The target was a bacterial protein of the TIGR00725 family, or possibly one domain of it. The site lay on an acidic loop and a nearby helix, and the binder was an antibody Fv.

Target sequence: MALKAGFIFLSPEADPKVDRSTIKTESINIVTIGVADYKMACEVAKELLDQDIKAIELCGGFGNEGVSLVTKAIKGKVPIGVVRFDIHPGLENRSGDIVFNKEAIK

Starting heavy and light chains: VH: EVQLVESGGGLVKPGGSLRLSCAASGFTYDHYIMHWVRQAPGKGLEWVSSIYSTYGSTYYADSVKGRFTISRDNSGNSLFLQMNSLRVEDTAVYYCARKDLIRRDDSGETLEFNWGQGTLVTVSS VL: QSVLTQTPSASGTPGQRVTISCSGSRSSIGYANIYWFQQFPGAAPQLLIYRNNNRASGVPARFSGSKSDTSASLAISGLRSEDEAHYYCAAWIMARQSFVFGGGTKVTVL

Predicted complex (target, then binder):
Amino acid sequence: MALKAGFIFLSPEADPKVDRSTIKTESINIVTIGVADYKMACEVAKELLDQDIKAIELCGGFGNEGVSLVTKAIKGKVPIGVVRFDIHPGLENRSGDIVFNKEAIK
Amino acid sequence: EVQLVESGGGLVKPGGSLRLSCAASGFTYDHYIMHWVRQAPGKGLEWVSSIYSTYGSTYYADSVKGRFTISRDNSGNSLFLQMNSLRVEDTAVYYCARKDLIRRDDSGETLEFNWGQGTLVTVSS
Amino acid sequence: QSVLTQTPSASGTPGQRVTISCSGSRSSIGYANIYWFQQFPGAAPQLLIYRNNNRASGVPARFSGSKSDTSASLAISGLRSEDEAHYYCAAWIMARQSFVFGGGTKVTVL
């Protein structure tokens, strides 16, 4: 049985009942679902849990409070991944690959 | 035939309350957003509040937050706006509007955005 | 300061092209989907354009919408006397979690 994972993204005026699609591969089925706010994200996360989802990823539009709300809504029962932008504030909003990836590639 | 009919408007003193209703009929699509939009006499359109059919998420204009509450009945055929602590600047025609979310199929996409005819609210001493 | 700004009026003679502008920001225009509504005197608004340039059902082809990063436009080609109405741009603005209307433009047919 393929691993089931979910990806939740924030989109204006989205309705998660219709703004969703599943990509099925041999090893992984991933459902991508659009939500309009954090309340919808929490409801979708609980729905996914009831559907035997093993992991949930949140798009980069979620702030720290949004991530916390989703985590609490599912009571930590599955891992929550958050898209991290490679651009780092401590590196003048640049990728670490720009700053640290010098001649080592060679 | 799809139809939206507002009711519950009237004359009220500042600080008073009114409850507006909007009856929806003829709609067959279950994925939609309902809006209240108002228009003061001789002025433009001003969004007031929205509610989603899915999970009931609600949104309010800053001018009405804490005073107005949008809701639906369990059937989804009625939309309500509870208006408390009314002010003179709340005087307007209040429209109910419904956006049916975009459907896409092999023949293309469809979006419906329907309006009622409005109900007048007058806030005056 | 208005989030979506429209000039209050525009006019033309029958057969002319009239363009109505809606000015804003990247957050209110560029990252948003623009609606246009038509409102006749004494009547409720009606949807004219959705998602920047898509005509609602039954809307004549002489109505067209367009958008840039900070501005949206409604053009009426072949202006007719029945086009005399108020026109409003509107958008759901994600950064504000709000639906916002422009101030409206009255089109007069001379």
């Amino acid at each position: 049985m393929a691993l089931k994972a979910g990806f939740i993204f924030l989109s204006p005026e989205a309705d998660p009942k219709v703004d969703r699609s599943t990509i099925k591969t041999e090893s992984i089925n991933i459902v991508t679902i659009g939500v309009a706010d954090y309340k919808m994200a929490c409801e979708v996360a609980k729905e996914l849990l009831d559907q035997d989802i093993k992991a949930i990823e949140l798009c980069g539009g979620f702030g720290n409070e949004g991530v916390s709300l989703v985590t609490k809504a599912i009571k930590g029962k599955v891992p929550i991944g958050v898209v991290r932008f490679d651009i780092h504030p401590g590196l003048e909003n640049r990728s670490g690959d720009i700053v640290f990836n010098k001649e080592a590639i060679k | 035939e799809v139809q939206l009919v507002e009711s519950g408007g009237g004359l009220v003193k500042p600080g008073g309350s009114l409850r507006l209703s909007c009856a929806a009929s003829g709609f067959t699509y279950d994925h939609y957003i309902m809006h209240w939009v108002r228009q003061a006499p001789g002025k433009g359109l001003e969004w007031v509040s929205s509610i989603y059919s899915t999970y009931g998420s609600t949104y309010y204009a800053d001018s009405v937050k804490g005073r107005f509450t949008i809701s639906r009945d369990n059937s989804g055929n009625s939309l309500f706006l509870q208006m408390n602590s009314l002010r003179v600047e709340d005087t307007a025609v209040y429209y109910c509007a419904r956006k049916d979310l975009i459907r896409r199929d092999d023949s293309g996409e469809t979006l419906e955005f329907n309006w009622g005819q409005g109900t007048l609210v007058t806030v005056s001493s | 300061q208005s989030v979506l700004t429209q000039t209050p009026s525009a006019s033309g003679t029958p057969g002319q092209r009239v363009t109505i502008s809606c000015s804003g920001s990247r957050s209110s225009i560029g990252y948003a989907n623009i609606y246009w509504f038509q409102q006749f005197p004494g009547a409720a608004p009606q949807l004219l354009i959705y998602r920047n340039n898509n005509r609602a059902s039954g809307v004549p082809a002489r109505f067209s919408g367009s958008k840039s990063d900070t501005s949206a436009s409604l053009a009426i080609s072949g202006l007719r006397s029945e086009d005399e109405a108020h026109y409003y741009c509107a958008a759901w603005i994600m950064a504000r979690q709000s639906f916002v209307f422009g101030g409206g433009t009255k089109v007069t047919v001379l």

Numbering is sequential along each chain, and residues labelled heavy or light belong to the antibody. All structures and binding outcomes here were computed, not measured. Each mutant was built on and compared with the baseline, the best design up to that point.

## Mutant 1: heavy Y52R

Heavy Y52, in CDR-H2, packed against target E13, A36 and M40. With Y52R, predicted affinity fell sharply, and the baseline stood. No reliable pose emerged. Although the site was acidic, a flexible, charged arginine probably could not replace a ring lying against nonpolar atoms.

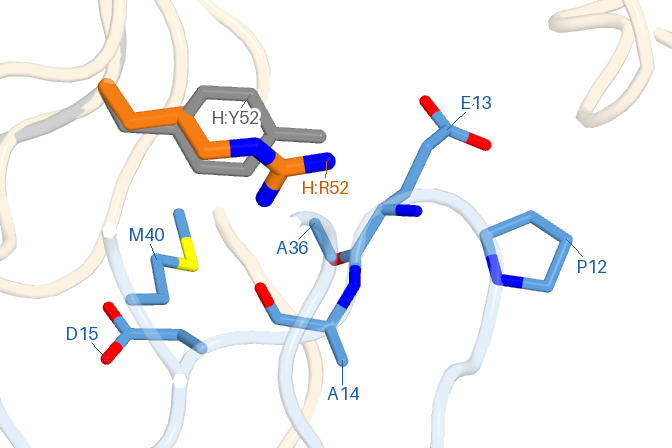
Heavy Y52R laid onto the earlier pose near target E13, A36 and M40, with the old side chain gray, the new one orange and target residues blue. Only one of the repeated predictions is pictured each time, with dashes for its possible hydrogen bonds; the discussion ignores those that don't recur across predictions.

## Mutant 2: heavy L101S, light N54R

Heavy L101, in CDR-H3, rested on target D15, while light N54 had no stable contact. This mutant showed essentially no change in predicted affinity and was not kept. The serine only grazed target D15 and V18, and the arginine made no lasting contact, suggesting that leucine's bulk contributed little.

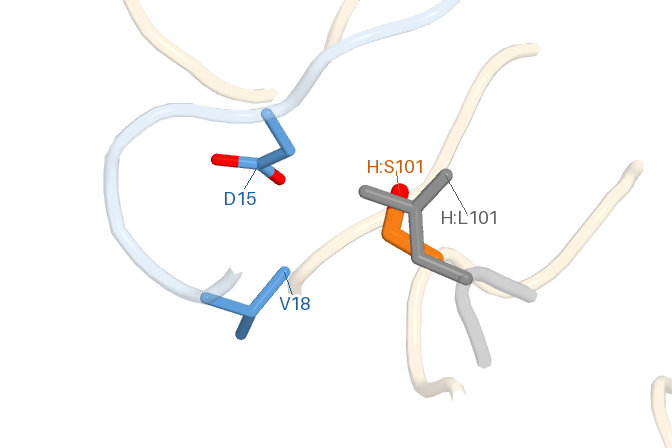
Heavy L101S near target D15 and V18, with the old binder laid onto the new pose.

## Mutant 3: heavy Y55T/K99N

Heavy Y55 packed on target P16, M40 and E43, hydrogen-bonded to E47, and bonded to K39 through its backbone. Heavy K99 formed a salt bridge with target E13. The modelled interaction suffered badly, and the mutant was dropped. Its pose was uncertain, and losing the ring, the charge or both could have been responsible.

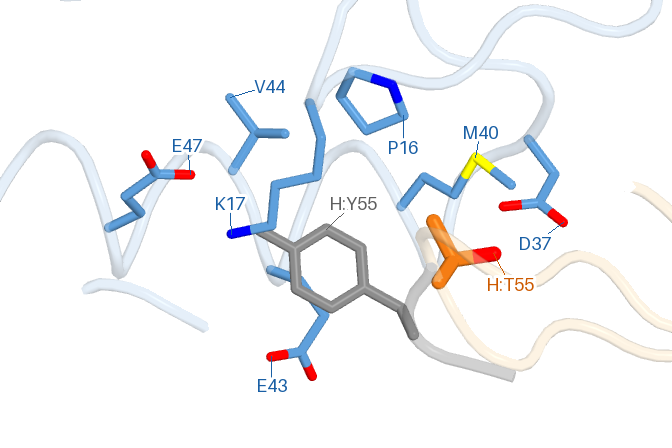
Heavy Y55T laid onto the earlier pose near target P16, M40, E43 and E47.

## Mutant 4: heavy L101S/R104A, light R96S

Heavy L101 lay against target D15, and neither arginine touched the target consistently. These substitutions likely made a tighter binder, and all three entered the baseline. Heavy S101 packed on target D15, and light S96 brushed target R94. Elsewhere, heavy R103 settled onto target V18, while heavy H31 lost its hydrogen bond to target D15. The CDR3 loops may have fitted better, but no single substitution could be credited.

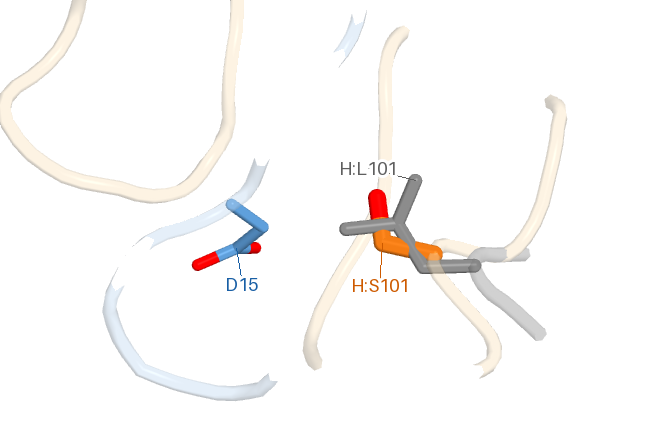
Heavy L101S beside target D15, with the old binder laid onto the new pose.

## Mutant 5: heavy S101T

Heavy S101 now packed on target D15. Adding a methyl group weakened predicted affinity, so serine stayed. Threonine lost the contact, and a new salt bridge from heavy R103 to target D19 did not compensate. Branching close to the backbone may have shifted the loop.

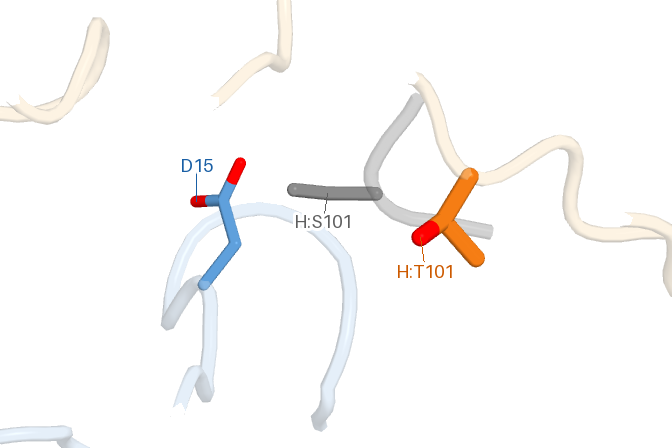
Heavy S101T near target D15.

## Mutant 6: light Q97N

Light Q97, in CDR-L3, hydrogen-bonded to the backbone of target A36 and packed on target V99 and F100. With the shorter amide, predicted affinity climbed, and Q97N was carried forward. Asparagine kept these contacts. Heavy Y59 also gained a bond to the target A36 backbone, while light M94 left target S11. A less flexible side chain may have made the same hydrogen bond at lower cost.

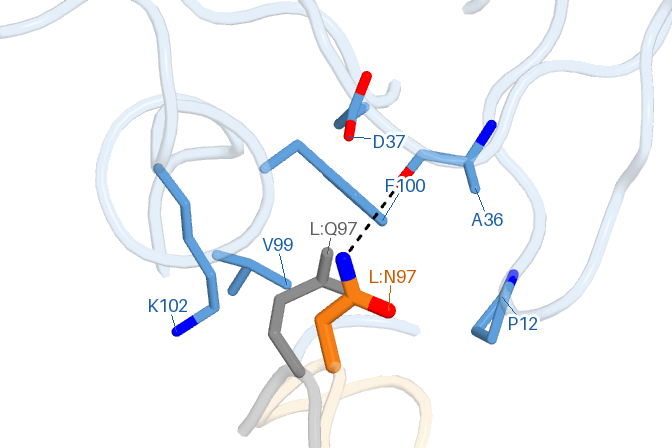
Light Q97N with target A36, V99 and F100.

## Mutant 7: heavy S107P

Heavy S107, in CDR-H3, had no persistent target contact. The proline mutant was about level with the baseline in computed affinity and was set aside. Proline also stayed clear of the target, and the loop apparently tolerated its rigidity.

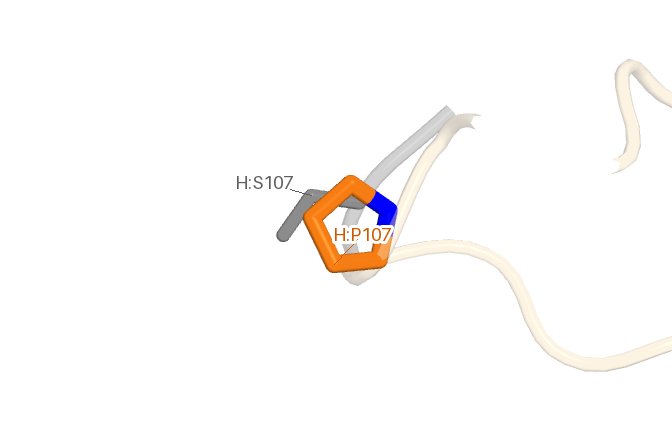
Heavy S107P, with no target residue close enough to draw.

## Mutant 8: heavy Y52V/Y59R, light W92V

Heavy Y52 packed on target E13, A36 and M40 and bonded to the E13 backbone. Heavy Y59 bonded to target D37 and the A36 backbone and touched K102, while light W92 covered target P12 and E13. The predicted interaction suffered severely, and none of the three was kept.

Heavy V52 touched target D15 and M40, light V92 kept the tryptophan's partners, and heavy R59 formed a salt bridge with target E13. Light Y35 lost its hold on that glutamate, and heavy R103 its bond to the target R20 backbone. One new charge pair apparently could not offset removing three rings.

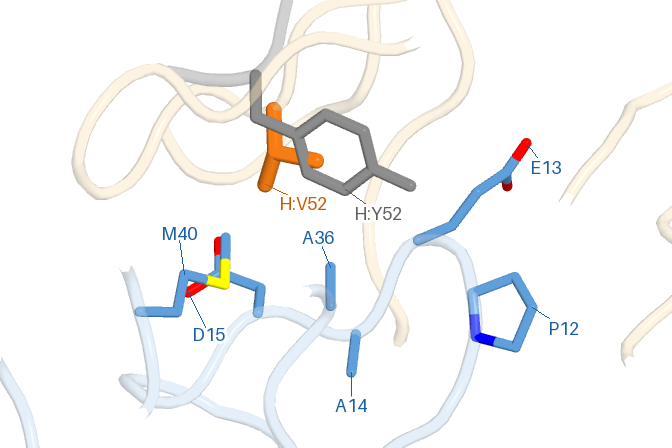
Heavy Y52V near target E13, D15, A36 and M40.

## Mutant 9: heavy T54S/Y55F

Heavy T54 hydrogen-bonded to target D15 and packed on P16 and K17. Heavy Y55 lay on target P16, M40 and E43, with a backbone bond to K39. The pair likely made a far looser binder and was discarded. Serine kept the bond but lost the packing. Phenylalanine touched target P16, K17 and E43 but lost M40 and K39. The missing methyl, hydroxyl or both may have helped seat CDR-H2.

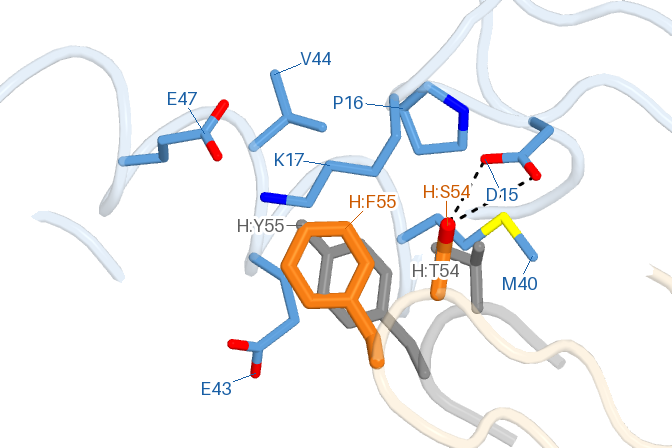
Heavy T54S/Y55F near target D15, P16, K17, M40 and E43.

## Mutant 10: heavy S107P/E112R

Neither of these CDR-H3 residues held a contact with the target. Together the substitutions improved predicted affinity, and both joined the baseline. The new residues made no stable contacts either, so contacts did not explain the gain. Since S107P alone had been neutral, E112R was implicated, by itself or with the proline. Reversing its charge may have suited the acidic site at a distance.

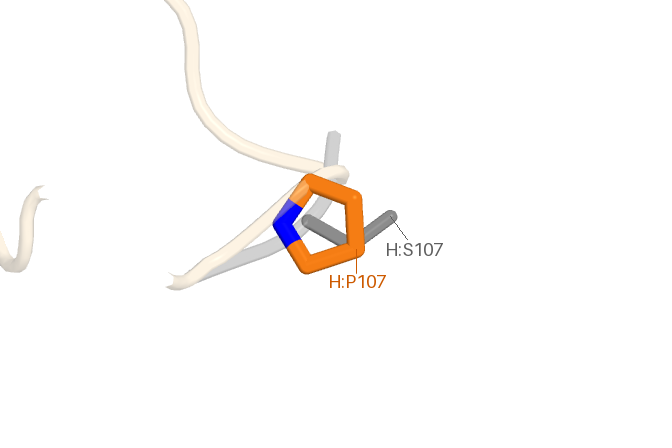
Heavy S107P, with no target residue within drawing range.

## Mutant 11: heavy Y29S/Y52F/R103P

Heavy Y29 grazed target V18, and heavy Y52 packed on target E13, A36 and M40 while bonding to the E13 backbone. Heavy R103 now bonded to the backbone of target V18 and R20 and packed on V18. With these substitutions, predicted affinity dropped, and the baseline held.

Serine made no stable contact, and heavy H31 came off target D15. Phenylalanine and proline kept their packing but lost the backbone bonds, a plausible cause of the decline.

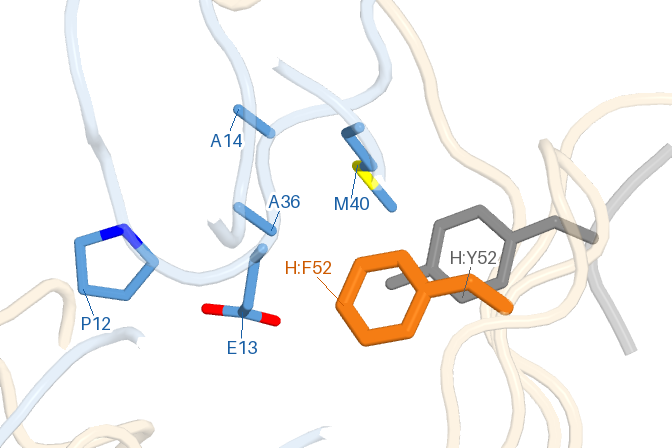
Heavy Y52F beside target E13, A36 and M40.

## Mutant 12: heavy Y29F/Y55F/I102L

Heavy Y29 and I102 only skimmed target V18, with I102 also near target D19. Heavy Y55 spanned target P16, K17, M40 and E43 and bonded to K39 through its backbone. This conservative-looking mutant showed a large loss in predicted affinity and was rejected. It could not be placed reliably. Y55F, shared with mutant 9, was the main suspect, though it was not tested alone.

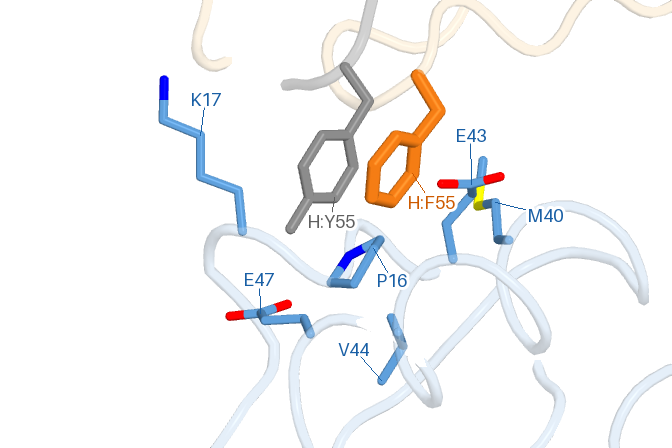
Heavy Y55F near target P16, K17, M40 and E43.

## Mutant 13: heavy R103G

Heavy R103 lay on target V18 and bonded to the V18 and R20 backbone. The modelled interaction suffered, so arginine remained. Glycine scarcely reached target V18 and D19. Arginine's long stem and hydrogen-bond donors probably held this edge of the site, and glycine may also have loosened the loop.

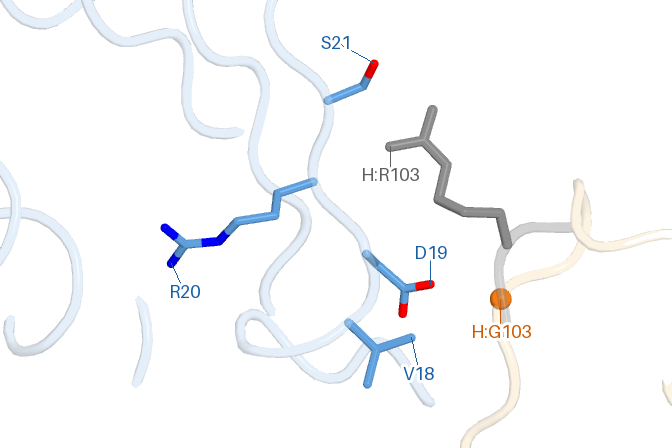
Heavy R103G near target V18, D19 and R20.

## Mutant 14: heavy Y59W

Heavy Y59 packed on target D37 and hydrogen-bonded to it. Y59W likely gave a looser binder and was not adopted. Tryptophan packed on target A36, D37 and K102 but made no hydrogen bond. Light N97 also lost its bond to the target A36 backbone, and heavy H31 left target D15. Extra surface seemed a poor trade for a hydroxyl facing an aspartate.

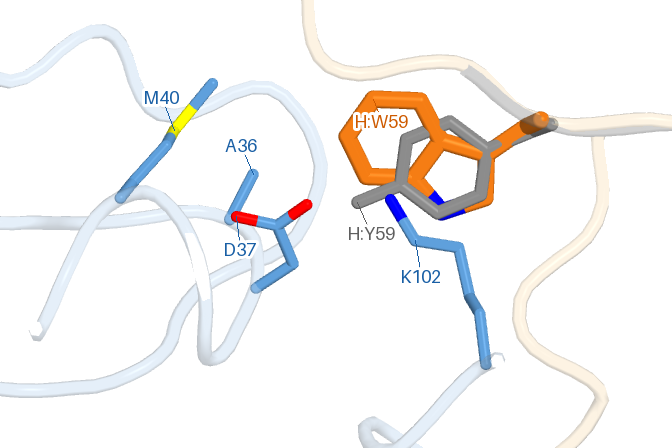
Heavy Y59W near target A36, D37 and K102, with the old binder laid onto the new pose.

## Mutant 15: heavy I33R/Y55V/Y59I

Heavy I33 packed on target E13, heavy Y55 bridged the target's loop and helix, and heavy Y59 bonded to target D37. The substitutions greatly weakened predicted affinity and were abandoned. No dependable pose was found. Losing two tyrosines or crowding target E13 with arginine could each have contributed.

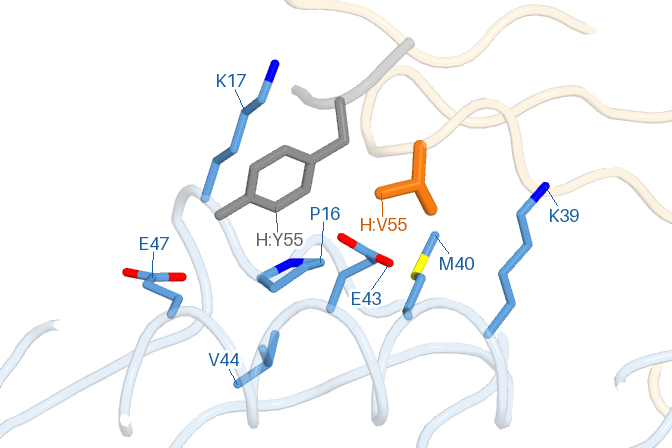
Heavy Y55V near target P16, K39, M40 and E43.

## Mutant 16: heavy Y52L

Heavy Y52 bonded to the target E13 backbone and packed on E13, A36 and M40. With leucine there, predicted affinity plunged, and tyrosine was retained. Leucine reached only target M40, and light Y35 stopped packing on target E13. Hydrophobicity alone seemed insufficient, probably because spanning these residues took a flat ring.

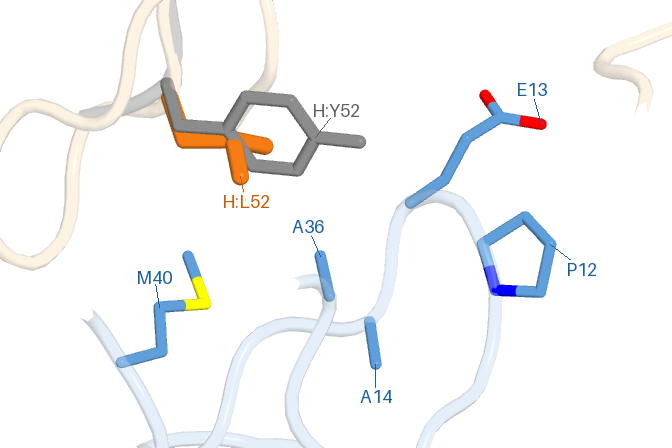
Heavy Y52L near target E13, A36 and M40.

## Mutant 17: heavy Y52F/S101N/R103P

Heavy Y52 and R103 supplied packing and bonds to the target backbone, at E13 and at V18 and R20 respectively, while heavy S101 rested on target D15. The mutant showed a loss in computed affinity and was not kept. As in mutant 11, phenylalanine and proline kept only their packing, and heavy H31 left target D15. Asparagine gained a hydrogen bond to that aspartate, apparently too little to compensate.

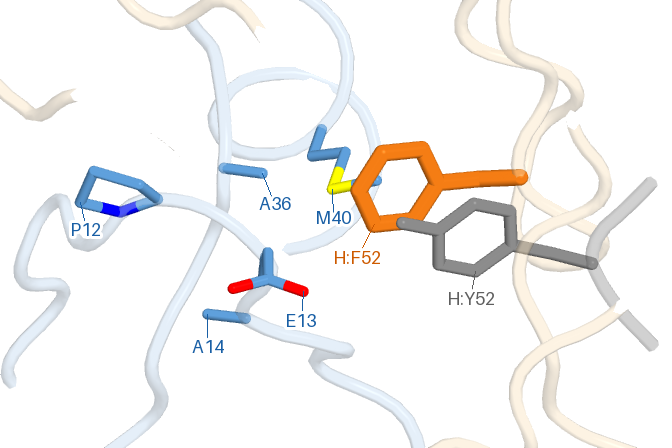
Heavy Y52F with target E13, A36 and M40.

## The resulting design

The best design came from mutant 10 and carried heavy L101S/R104A/S107P/E112R and light R96S/Q97N. It was predicted to bind far better than the start, with a confidently modelled interface.

Final heavy and light chains: VH: EVQLVESGGGLVKPGGSLRLSCAASGFTYDHYIMHWVRQAPGKGLEWVSSIYSTYGSTYYADSVKGRFTISRDNSGNSLFLQMNSLRVEDTAVYYCARKDSIRADDPGETLRFNWGQGTLVTVSS VL: QSVLTQTPSASGTPGQRVTISCSGSRSSIGYANIYWFQQFPGAAPQLLIYRNNNRASGVPARFSGSKSDTSASLAISGLRSEDEAHYYCAAWIMASNSFVFGGGTKVTVL

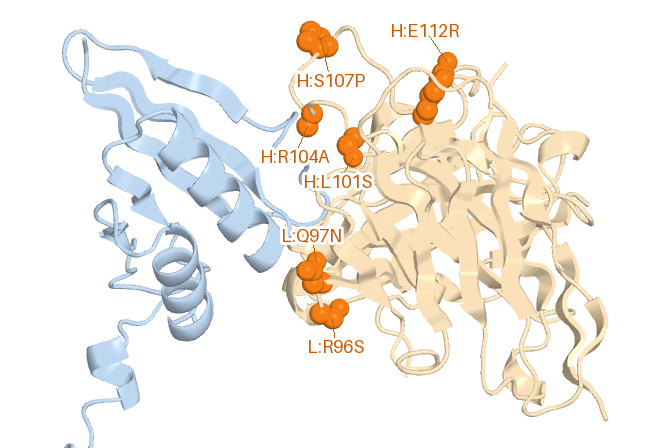
The whole final complex, with the target pale blue, the binder pale orange and side chains that differ from the start as orange spheres.

The predictions favored keeping the CDR-H2 tyrosines: heavy Y52 across target E13, A36 and M40, heavy Y55 between loop and helix, and heavy Y59 bonded to target D37. Target E13 was enclosed by heavy I33 and light Y35 and W92, with heavy K99 supplying a countercharge, though none of these was tested alone. Target D15 was met by the small hydroxyl-bearing heavy T54 and S101.

The models also favored arginine at heavy 103 and a short amide at light 97, both bonding to target backbone, and possibly positive charge at heavy 112. They argued against arginine or aliphatic residues at heavy 52, threonine at heavy 101, glycine at heavy 103 and tryptophan at heavy 59. Every mutant that replaced heavy Y55 fared far worse, although always alongside other substitutions. The predicted gains came from adjusting the CDR3 loops around an intact aromatic core.